Nanobody substitutions at the surface of a Roadblock/LAMTOR2 domain

The target is a Roadblock/LAMTOR2 domain-containing protein from Myxococcia.

Target sequence: MNSTARSPIRVTPLPRPGRRVAERRKQRSKGTGDAIELALSAAAQGSDLDVVLIADDYGMLVASSSTDLDLEMLAAITPIVSRGRAKATIKRNGEHRDLSVKSIKVLGETLHVAALGGQPSTRALGVMRSVTAARRILG

Starting nanobody, numbered sequentially along the chain: QWQLVESGGGLVQAGGSLRLSCTASGFIFSILFMGWYRQTAGNEREWVAFILNNGEEIYADSVKGRFTISRDNAKNTVYLQMNSLKPEDTAVYYCAAYDRRRREQSWGQGTPVTVSS

In silico complex, binder last:
């Protein structure tokens, strides 16, 4: 089928099955990344959270609210927490902070929305606002 | 090859304490997330606590404030100090090693814990 011969235009040659998925991910990385991170930052600020992040099912960071925190490790544990009761307590530097996780499907991928800190009810609202943003912006 | 060996399980009265140990071999221990799961008959394993390679401790809500996880990288060993035990803590406890680079989780054979009322 030759209906898609334009795909090697500026960046790549004619796509293969795995290539087409990779090309879609590349094409939405910049503009989508800015939008989702602004939305997560708004959700974190509105619910007084330390951070909100999105991780994939492999524990890789997809997006986060603005933070000085090192998120690599937090993203990595998010799939583990999601498979249990989707809540955890993290001890960091002698302080305890609560984590809540909600798993969603976006374009056939499992993503985990995680929020750290705040109070239980406001953290739950921050998670749900972030889930809504993730579905709208990453979907 | 790799091995995870748990010890320290047993029978204890409600309100009591136990300390579980797990020694790992065949791994690069310092890069692993080490942790504990537990399982009751007829149910899926549920995670209990993890300690990350950077020393951060992660606890399930059901055990926070009662259990403490720690690691000794020199001995390739992770510990779970279980205090204020309740009958609902009765389970087989499994040591777990998570290699995030390989996205692989490995299990020990388990150590039974029974908390009598």
């Amino acid at each position: 089928m030759n209906s898609t011969a334009r795909s090697p235009i500026r960046v790549t040659p004619l796509p293969r099955p795995g290539r087409r998925v990779a090309e879609r991910r590349k094409q939405r990385s910049k503009g989508t990344g800015d939008a989702i991170e602004l939305a997560l930052s708004a959700a974190a600020q509105g619910s007084d959270l330390d951070v909100v992040l999105i991780a994939d099912d492999y524990g890789m960071l997809v997006a986060s609210s603005s933070t000085d925190l090192d998120l690599e490790m937090l993203a990595a544990i998010t799939p583990i927490v999601s498979r249990g009761r989707a809540k955890a307590t993290i001890k960091r530097n002698g302080e305890h902070r609560d984590l809540s996780v909600k798993s969603i499907k976006v374009l056939g991928e499992t993503l985990h929305v995680a929020a750290l800190g705040g109070q239980p009810s406001t953290r739950a609202l921050g998670v749900m606002r972030s889930v809504t943003a993730a579905r709208r912006i990453l979907g | 090859q790799w091995q995870l060996v748990e010890s320290g399980g047993g029978l204890v009265q409600a309100g009591g304490s136990l300390r579980l140990s797990c020694t790992a071999s065949g791994f690069i221990f310092s890069i692993l997330f080490m942790g504990w799961y537990r399982q009751t008959a007829g149910n899926e394993r549920e995670w209990v606590a993890f300690i990350l390679n950077n020393g951060e401790e992660i606890y399930a809500d059901s055990v926070k404030g009662r259990f403490t996880i720690s690691r000794d990288n020199a001995k390739n060993t992770v510990y779970l100090q279980m205090n204020s035990l309740k009958p609902e803590d009765t389970a087989v406890y499994y040591c777990a090693a998570y290699d995030r680079r390989r996205r692989e989780q490995s299990w020990g054979q388990g150590t039974p814990v029974t908390v009598s009322s």

All structures and effects described here come from computation, and none from experiment.

1. The first mutant changes Tyr59 to Asn in the binder's CDR2, where the tyrosine forms a backbone-to-backbone hydrogen bond with target Thr89. It is predicted to bind more weakly than the starting design, which remains the incumbent. No reliable bound structure emerges. Although asparagine has the same backbone groups, it favors extended strands less than tyrosine does and may support the pairing poorly.

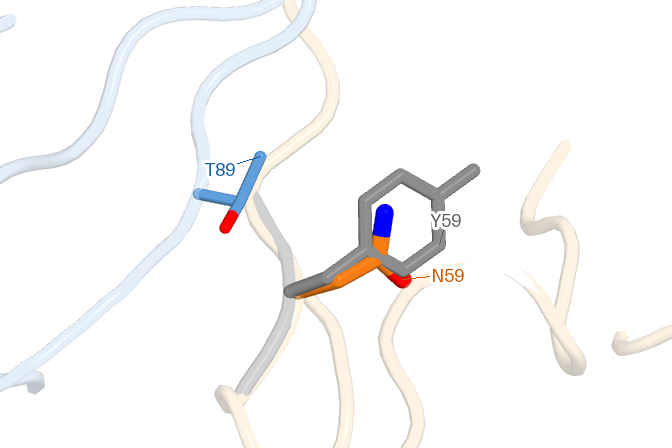
Tyr59 to Asn, overlaid on the incumbent's pose near target Thr89, with the old side chain gray, the new one orange and the target blue. Here and below, any dashes link polar atoms that lie close in one sampled model; the text follows the consensus of the predictions, so the two can differ.

2. Binder Ile58, which lies against target Ile77 and Ile90, is changed to Pro. Predicted affinity decreases, and the mutant cannot be placed on the target with confidence. Proline probably fills this hydrophobic space less well, and its ring may distort the stretch of CDR2 that pairs with the target's backbone.

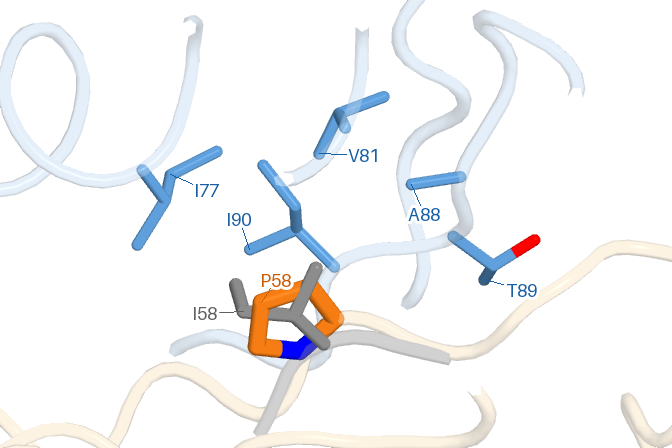
Ile58 to Pro, overlaid on the incumbent's pose among target Ile77, Val81, Ala88, Thr89 and Ile90.

3. The substitution Glu57 to Tyr alters a binder residue that rests against target Lys91 and shares a backbone hydrogen bond with it. The change is computed to be strongly unfavorable. With no dependable model of the complex, the cause is uncertain, but a bulky neutral ring may suit the lysine's surroundings less well than a flexible, negatively charged side chain.

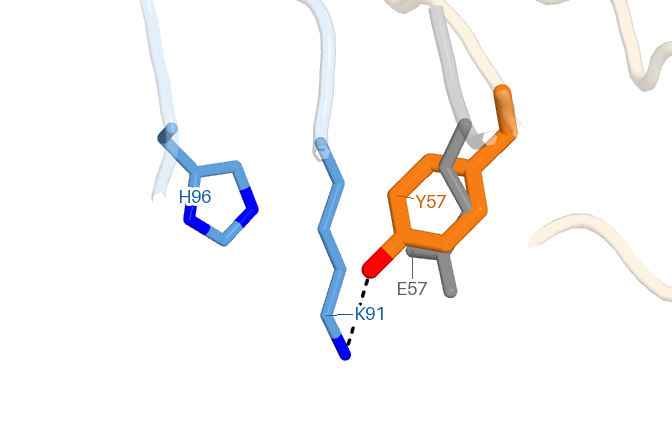
Glu57 to Tyr, with target Lys91 and His96.

4. In the binder's CDR3, Arg100 is changed to Lys. The arginine touches target Glu72 and Ala76 and forms a salt bridge with the glutamate. This mutant is predicted to bind more weakly, and its placement is uncertain. Since lysine keeps the positive charge, the reach or hydrogen-bonding geometry of arginine seems to matter as well.

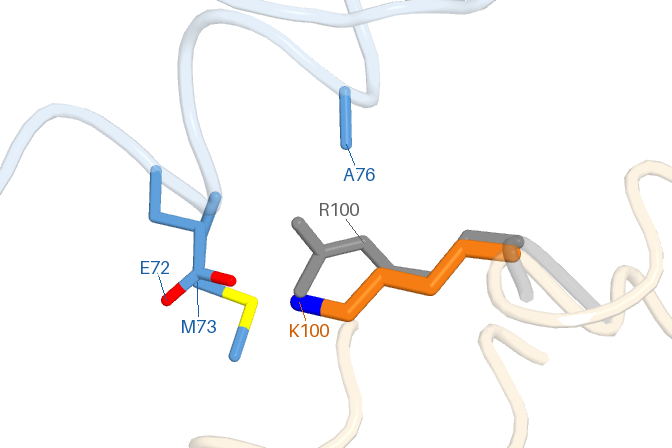
Arg100 to Lys, overlaid on the incumbent's pose beside target Glu72, Met73 and Ala76.

5. Changing Phe33 to Tyr adds a hydroxyl to a CDR1 ring that sits against Met73, Ala76 and Ile77 on a helical part of the target. Predicted affinity decreases sharply. The calculation settles on no clear binding mode. A plausible reason is that the hydroxyl must shed water to enter a nonpolar patch that offers little hydrogen bonding in return.

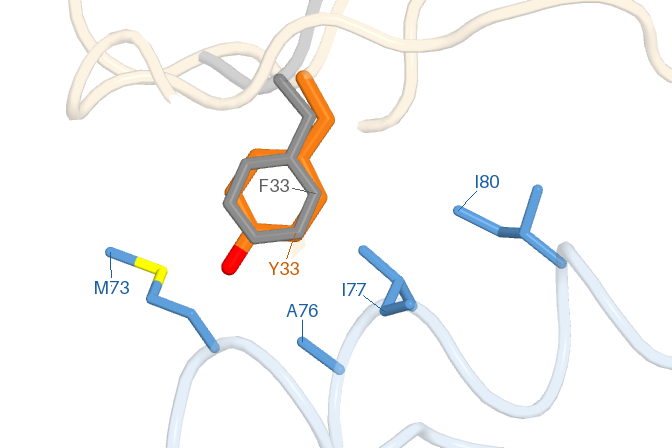
Phe33 to Tyr, with target Met73, Ala76, Ile77 and Ile80.

6. Binder Tyr59, the backbone partner of target Thr89, is now changed to Met. The substitution is computed to be unfavorable and yields no trustworthy complex. Methionine is hydrophobic but flexible, and it may brace the extended backbone less well than the aromatic residue does.

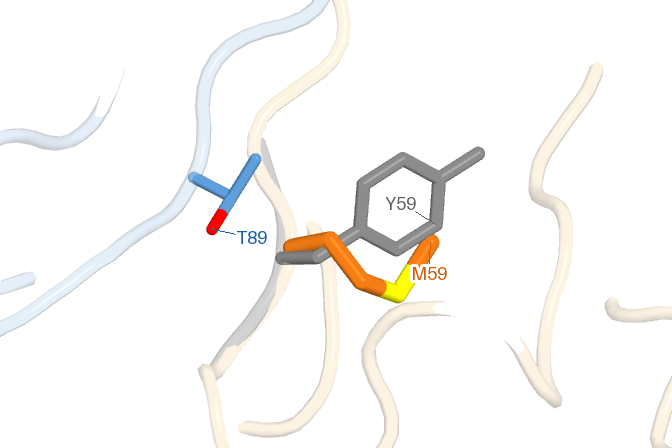
Tyr59 to Met, overlaid on the incumbent's pose near target Thr89.

7. Tyr59 to Phe removes only the hydroxyl from the same binder residue opposite target Thr89. Predicted affinity is essentially unchanged, and the incumbent stays. Phe59 keeps the backbone bond and touches target Lys91, while binder Asp61 and Glu104 gain contacts with target Lys87 and Val11, respectively. The hydroxyl appears dispensable, and the added contacts bring no evident net benefit.

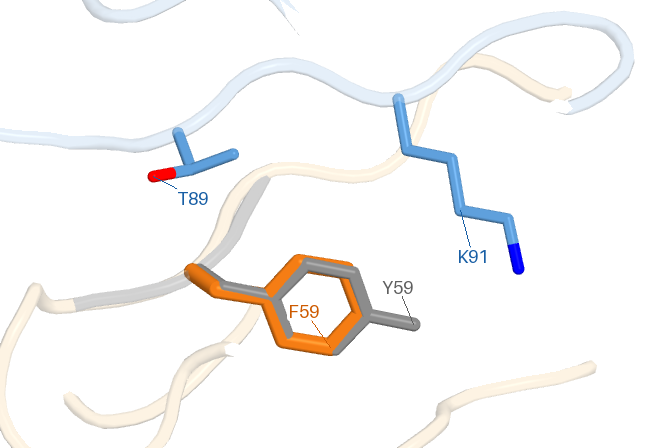
Tyr59 to Phe near target Thr89 and Lys91, with the earlier binder overlaid on the mutant's pose.

8. Glu56 to Asp shortens a CDR2 side chain that lies against target Arg92 and forms a salt bridge with it. The mutant is predicted to bind much more tightly and becomes the incumbent. Asp56 makes the same kinds of contact with the same arginine, so the contacts alone do not explain the gain. Perhaps the shorter side chain gives up less freedom of motion when the charges pair.

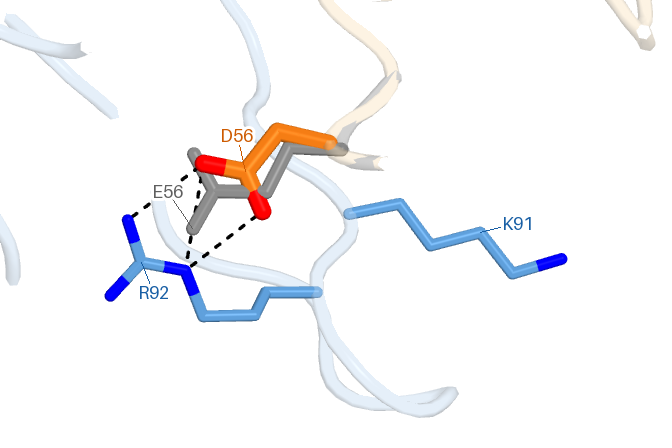
Glu56 to Asp near target Lys91 and Arg92, with the earlier binder overlaid on the mutant's pose.

9. With Asp56 in place, binder Leu52 is changed to Phe. The leucine contacts target Met73 and Ile77. A large decrease in predicted affinity follows. Phe52 keeps Met73 but trades Ile77 for Leu74, binder Phe33 and Arg100 lose target Ala76, and binder Phe50 loses target Ile80. Binder Arg103 gains a hydrogen bond to the backbone of target Pro15 but also comes against the like-charged target Arg16. The larger ring seems to disrupt the fit of the surrounding hydrophobic cluster.

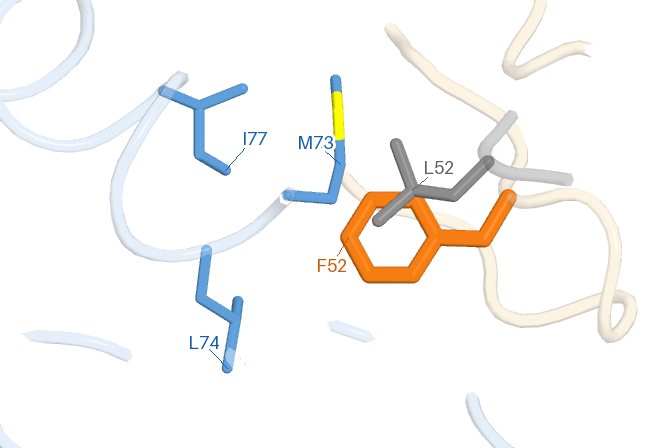
Leu52 to Phe, with target Met73, Leu74 and Ile77.

10. Asn53 to Pro alters a CDR2 residue that only grazes target Met73 in the incumbent. The substitution is computed to be favorable and is carried forward alongside Asp56. Proline makes similarly slight contact, while binder Arg100 gains a hydrogen bond to the backbone of target Gly59. The benefit may be indirect, with proline holding the loop in a shape suited to the target.

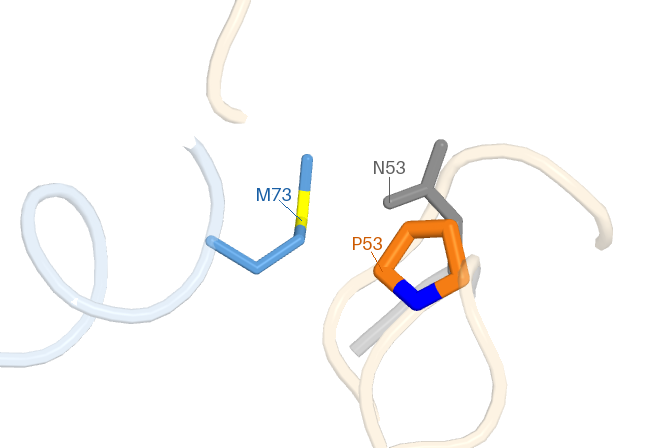
Asn53 to Pro, with target Met73.

11. Glu57 to Tyr is tried in the binder that now carries Pro53 and Asp56, where the glutamate still touches target Lys91 and pairs with its backbone. The mutant is predicted to bind far more weakly, again without a well-defined complex. The same result in both backgrounds suggests a local cause, such as lost charge complementarity or a poorly accommodated ring.

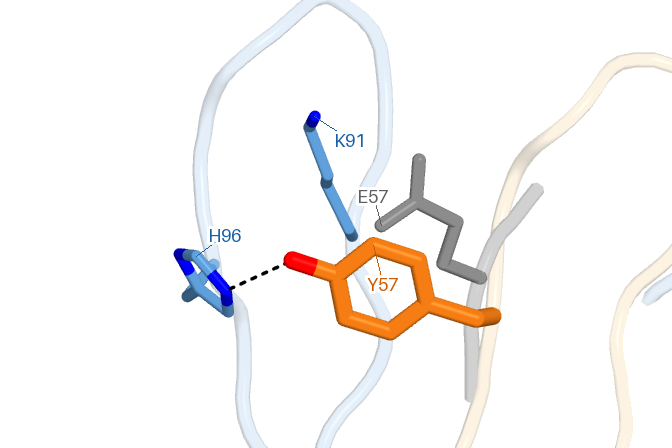
Glu57 to Tyr, shown beside target Lys91 and His96.

12. Gln105 to Asn shortens a CDR3 residue that has no persistent contact with the target. Predicted affinity increases, making this mutant the incumbent. Asn105 has no lasting contact either, but the binder shifts on the target. Binder Tyr98 now rests on target Ile80, and binder Arg103 meets target Asp57 in a salt bridge. The substitution probably acts through the conformation of CDR3, bringing other side chains into position.

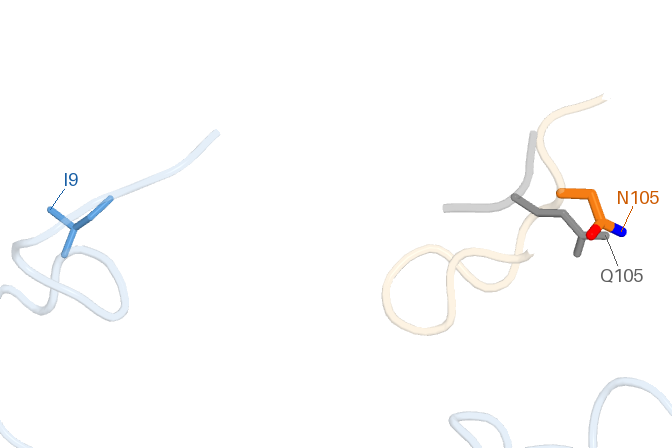
Gln105 to Asn, with target Ile9.

13. Binder Tyr98, which contacts target Ile80 and hydrogen-bonds to target Arg83, is changed to Met. The computed effect is unfavorable. Methionine keeps the Ile80 contact but loses the hydrogen bond, and the binder moves. Its Arg103 parts from target Asp57 and its Phe50 from target Ile77, although its Pro53 gains contact with target Met73 and its Arg100 a salt bridge to target Glu72. Tyrosine may anchor the loop by combining a rigid ring with a polar tip.

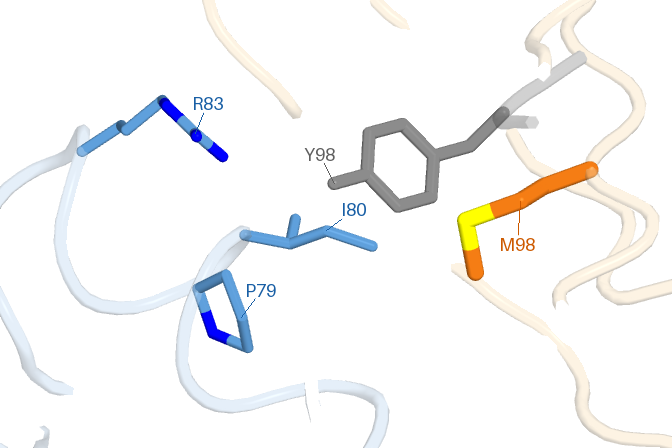
Tyr98 to Met, with target Pro79, Ile80 and Arg83.

14. Tyr98 to Glu puts a negative charge in place of the binder ring that engages target Ile80 and Arg83. Predicted affinity decreases. The glutamate only brushes Ile80 and forms no salt bridge with Arg83. As the binder shifts, its Arg103 again loses target Asp57 and its Phe50 loses target Ile77, while its Pro53 meets target Met73 and its Arg100 hydrogen-bonds to the backbone of target Tyr58. A nominally complementary charge apparently cannot replace the ring and its hydroxyl.

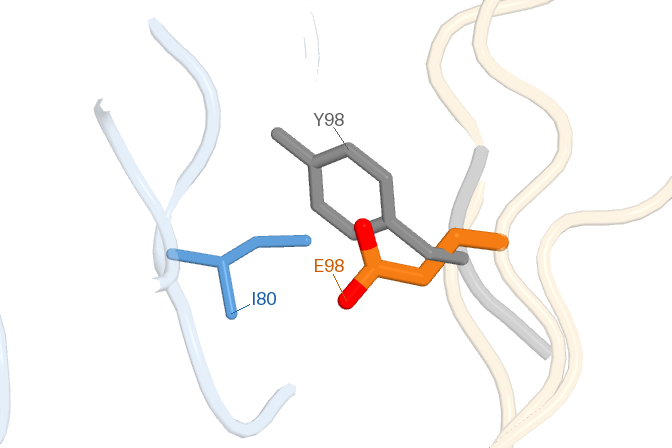
Tyr98 to Glu near target Ile80, with the earlier binder overlaid on the mutant's pose.

15. Arg100 to Lys is tried in the present incumbent, whose arginine touches target Ala76 and donates a hydrogen bond to the backbone of target Gly59. Weaker binding is predicted. Lysine retains Ala76 but loses the hydrogen bond. Binder Pro53 gains contact with target Met73, while binder Arg103 fits less closely against target Asp57. Arginine's longer side chain, with its several donors, probably reaches polar partners more readily.

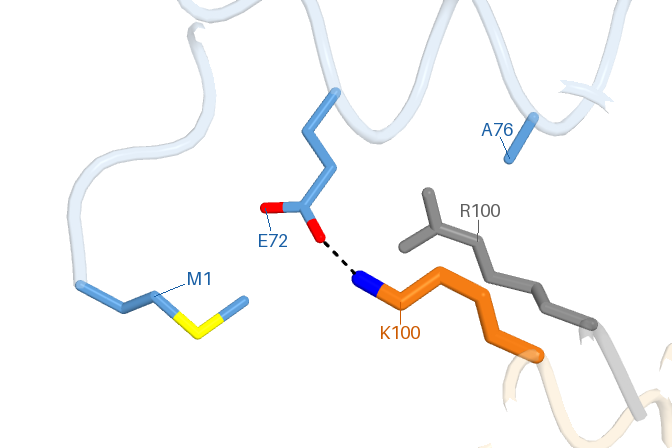
Arg100 to Lys near target Met1, Glu72 and Ala76, with the earlier binder overlaid on the mutant's pose.

16. Binder Leu52, still in contact with target Met73 and Ile77, is changed to Arg. The substitution is computed to be highly unfavorable, and no convincing bound arrangement is found. A long, charged side chain is likely to be costly against these nonpolar residues. Together with the phenylalanine mutant, this suggests a site that needs both hydrophobicity and modest size.

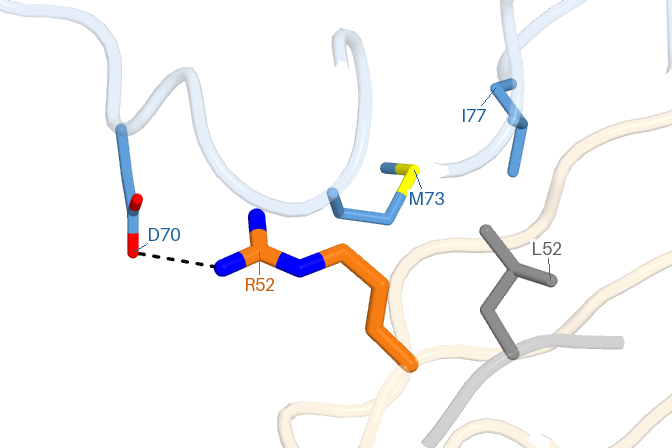
Leu52 to Arg, with target Asp70, Met73 and Ile77.

17. Arg100 to Leu places a nonpolar side chain at the binder position that contacts target Ala76 and the backbone of target Gly59. This mutant is predicted to bind more weakly. Leucine gives up both partners and lies against target Glu72, whose charge it cannot complement. Binder Pro53 and Asp56 gain contacts with target Met73 and Ile90, respectively, but binder Phe50 leaves target Ile77 and binder Arg103 loses its salt bridge to target Asp57. As with lysine, the missing guanidinium group is the likely cause.

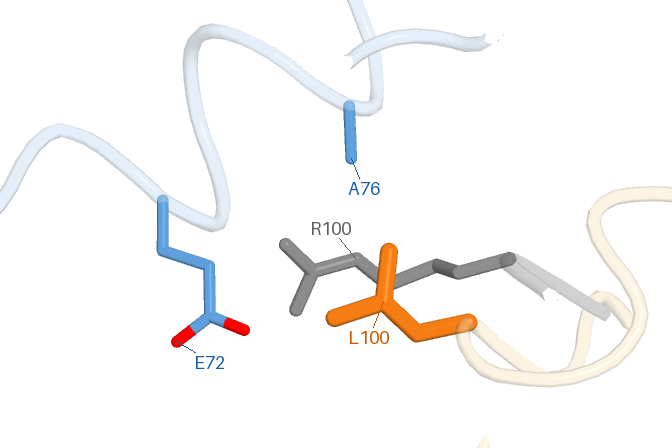
Arg100 to Leu near target Glu72 and Ala76, with the earlier binder overlaid on the mutant's pose.

18. Tyr59 to Thr puts a small, branched residue at the binder position that pairs with the backbone of target Thr89. The substitution is computed to be about neutral and is not retained. The backbone bond persists, binder Asp61 gains packing and a backbone hydrogen bond with target Lys87, and binder Lys64 loses contact with Thr89. Threonine, tyrosine and phenylalanine all favor strands more than asparagine or methionine does, which may account for the pattern at this position.

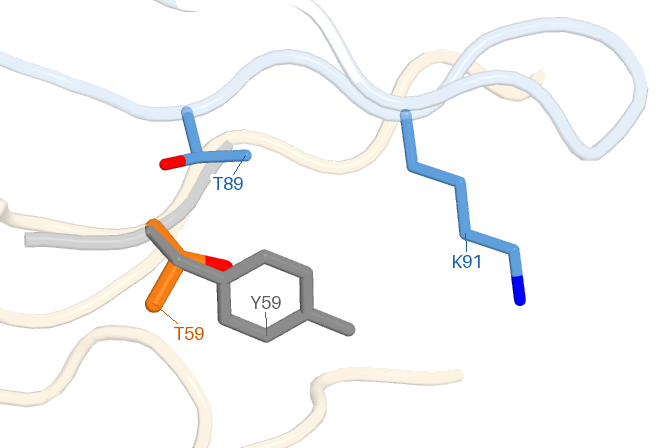
Tyr59 to Thr, with target Thr89 and Lys91.

The best design overall is mutant 12, which combines Asn53 to Pro, Glu56 to Asp and Gln105 to Asn. It is predicted to bind much more tightly than the starting nanobody, and its interface is modelled with confidence.

Final sequence: QWQLVESGGGLVQAGGSLRLSCTASGFIFSILFMGWYRQTAGNEREWVAFILPNGDEIYADSVKGRFTISRDNAKNTVYLQMNSLKPEDTAVYYCAAYDRRRRENSWGQGTPVTVSS

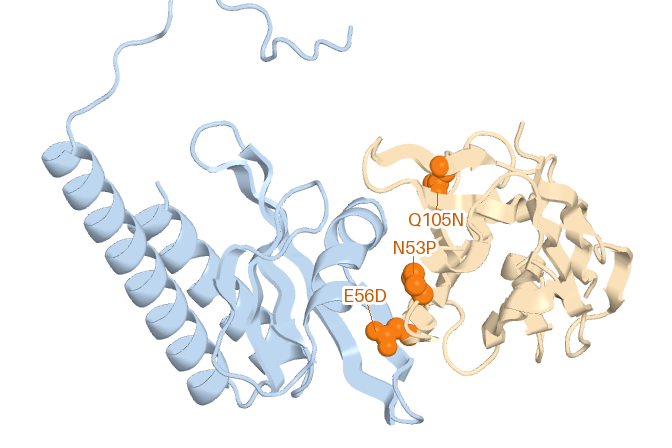
The final complex, with the target pale blue, the binder pale orange and the side chains that differ from the start shown as orange spheres.

The predictions favor a binder that covers the target's helical patch of Met73, Ala76, Ile77 and Ile80 with closely fitting hydrophobic side chains. Binder Phe33, Trp47, Phe50, Leu52 and Ile58 supply this surface, although the roles of Trp47 and Phe50 are inferred from contacts alone. Beside it, binder positions 57 and 59 pair with the target strand at Lys91 and Thr89. Glutamate is preferred to tyrosine at 57, while 59 accepts the strand-forming residues Tyr, Phe and Thr.

Around this core, the models favor polar groups of the right reach: binder Asp56 against target Arg92, binder Tyr98 spanning target Ile80 and Arg83, and binder Arg100 at the backbone of target Gly59. Salt bridges also join binder Glu46, Lys64 and Arg103 to target Arg85, Asp98 and Asp57, respectively. Binder Pro53 and Asn105 are favored despite little direct contact, probably because they shape the loops.

The predictions argue against adding bulk or polarity at binder positions 33 and 52, against Tyr at 57, Pro at 58 and Asn or Met at 59, and against replacements for Tyr98 or Arg100 that preserve only part of their chemistry.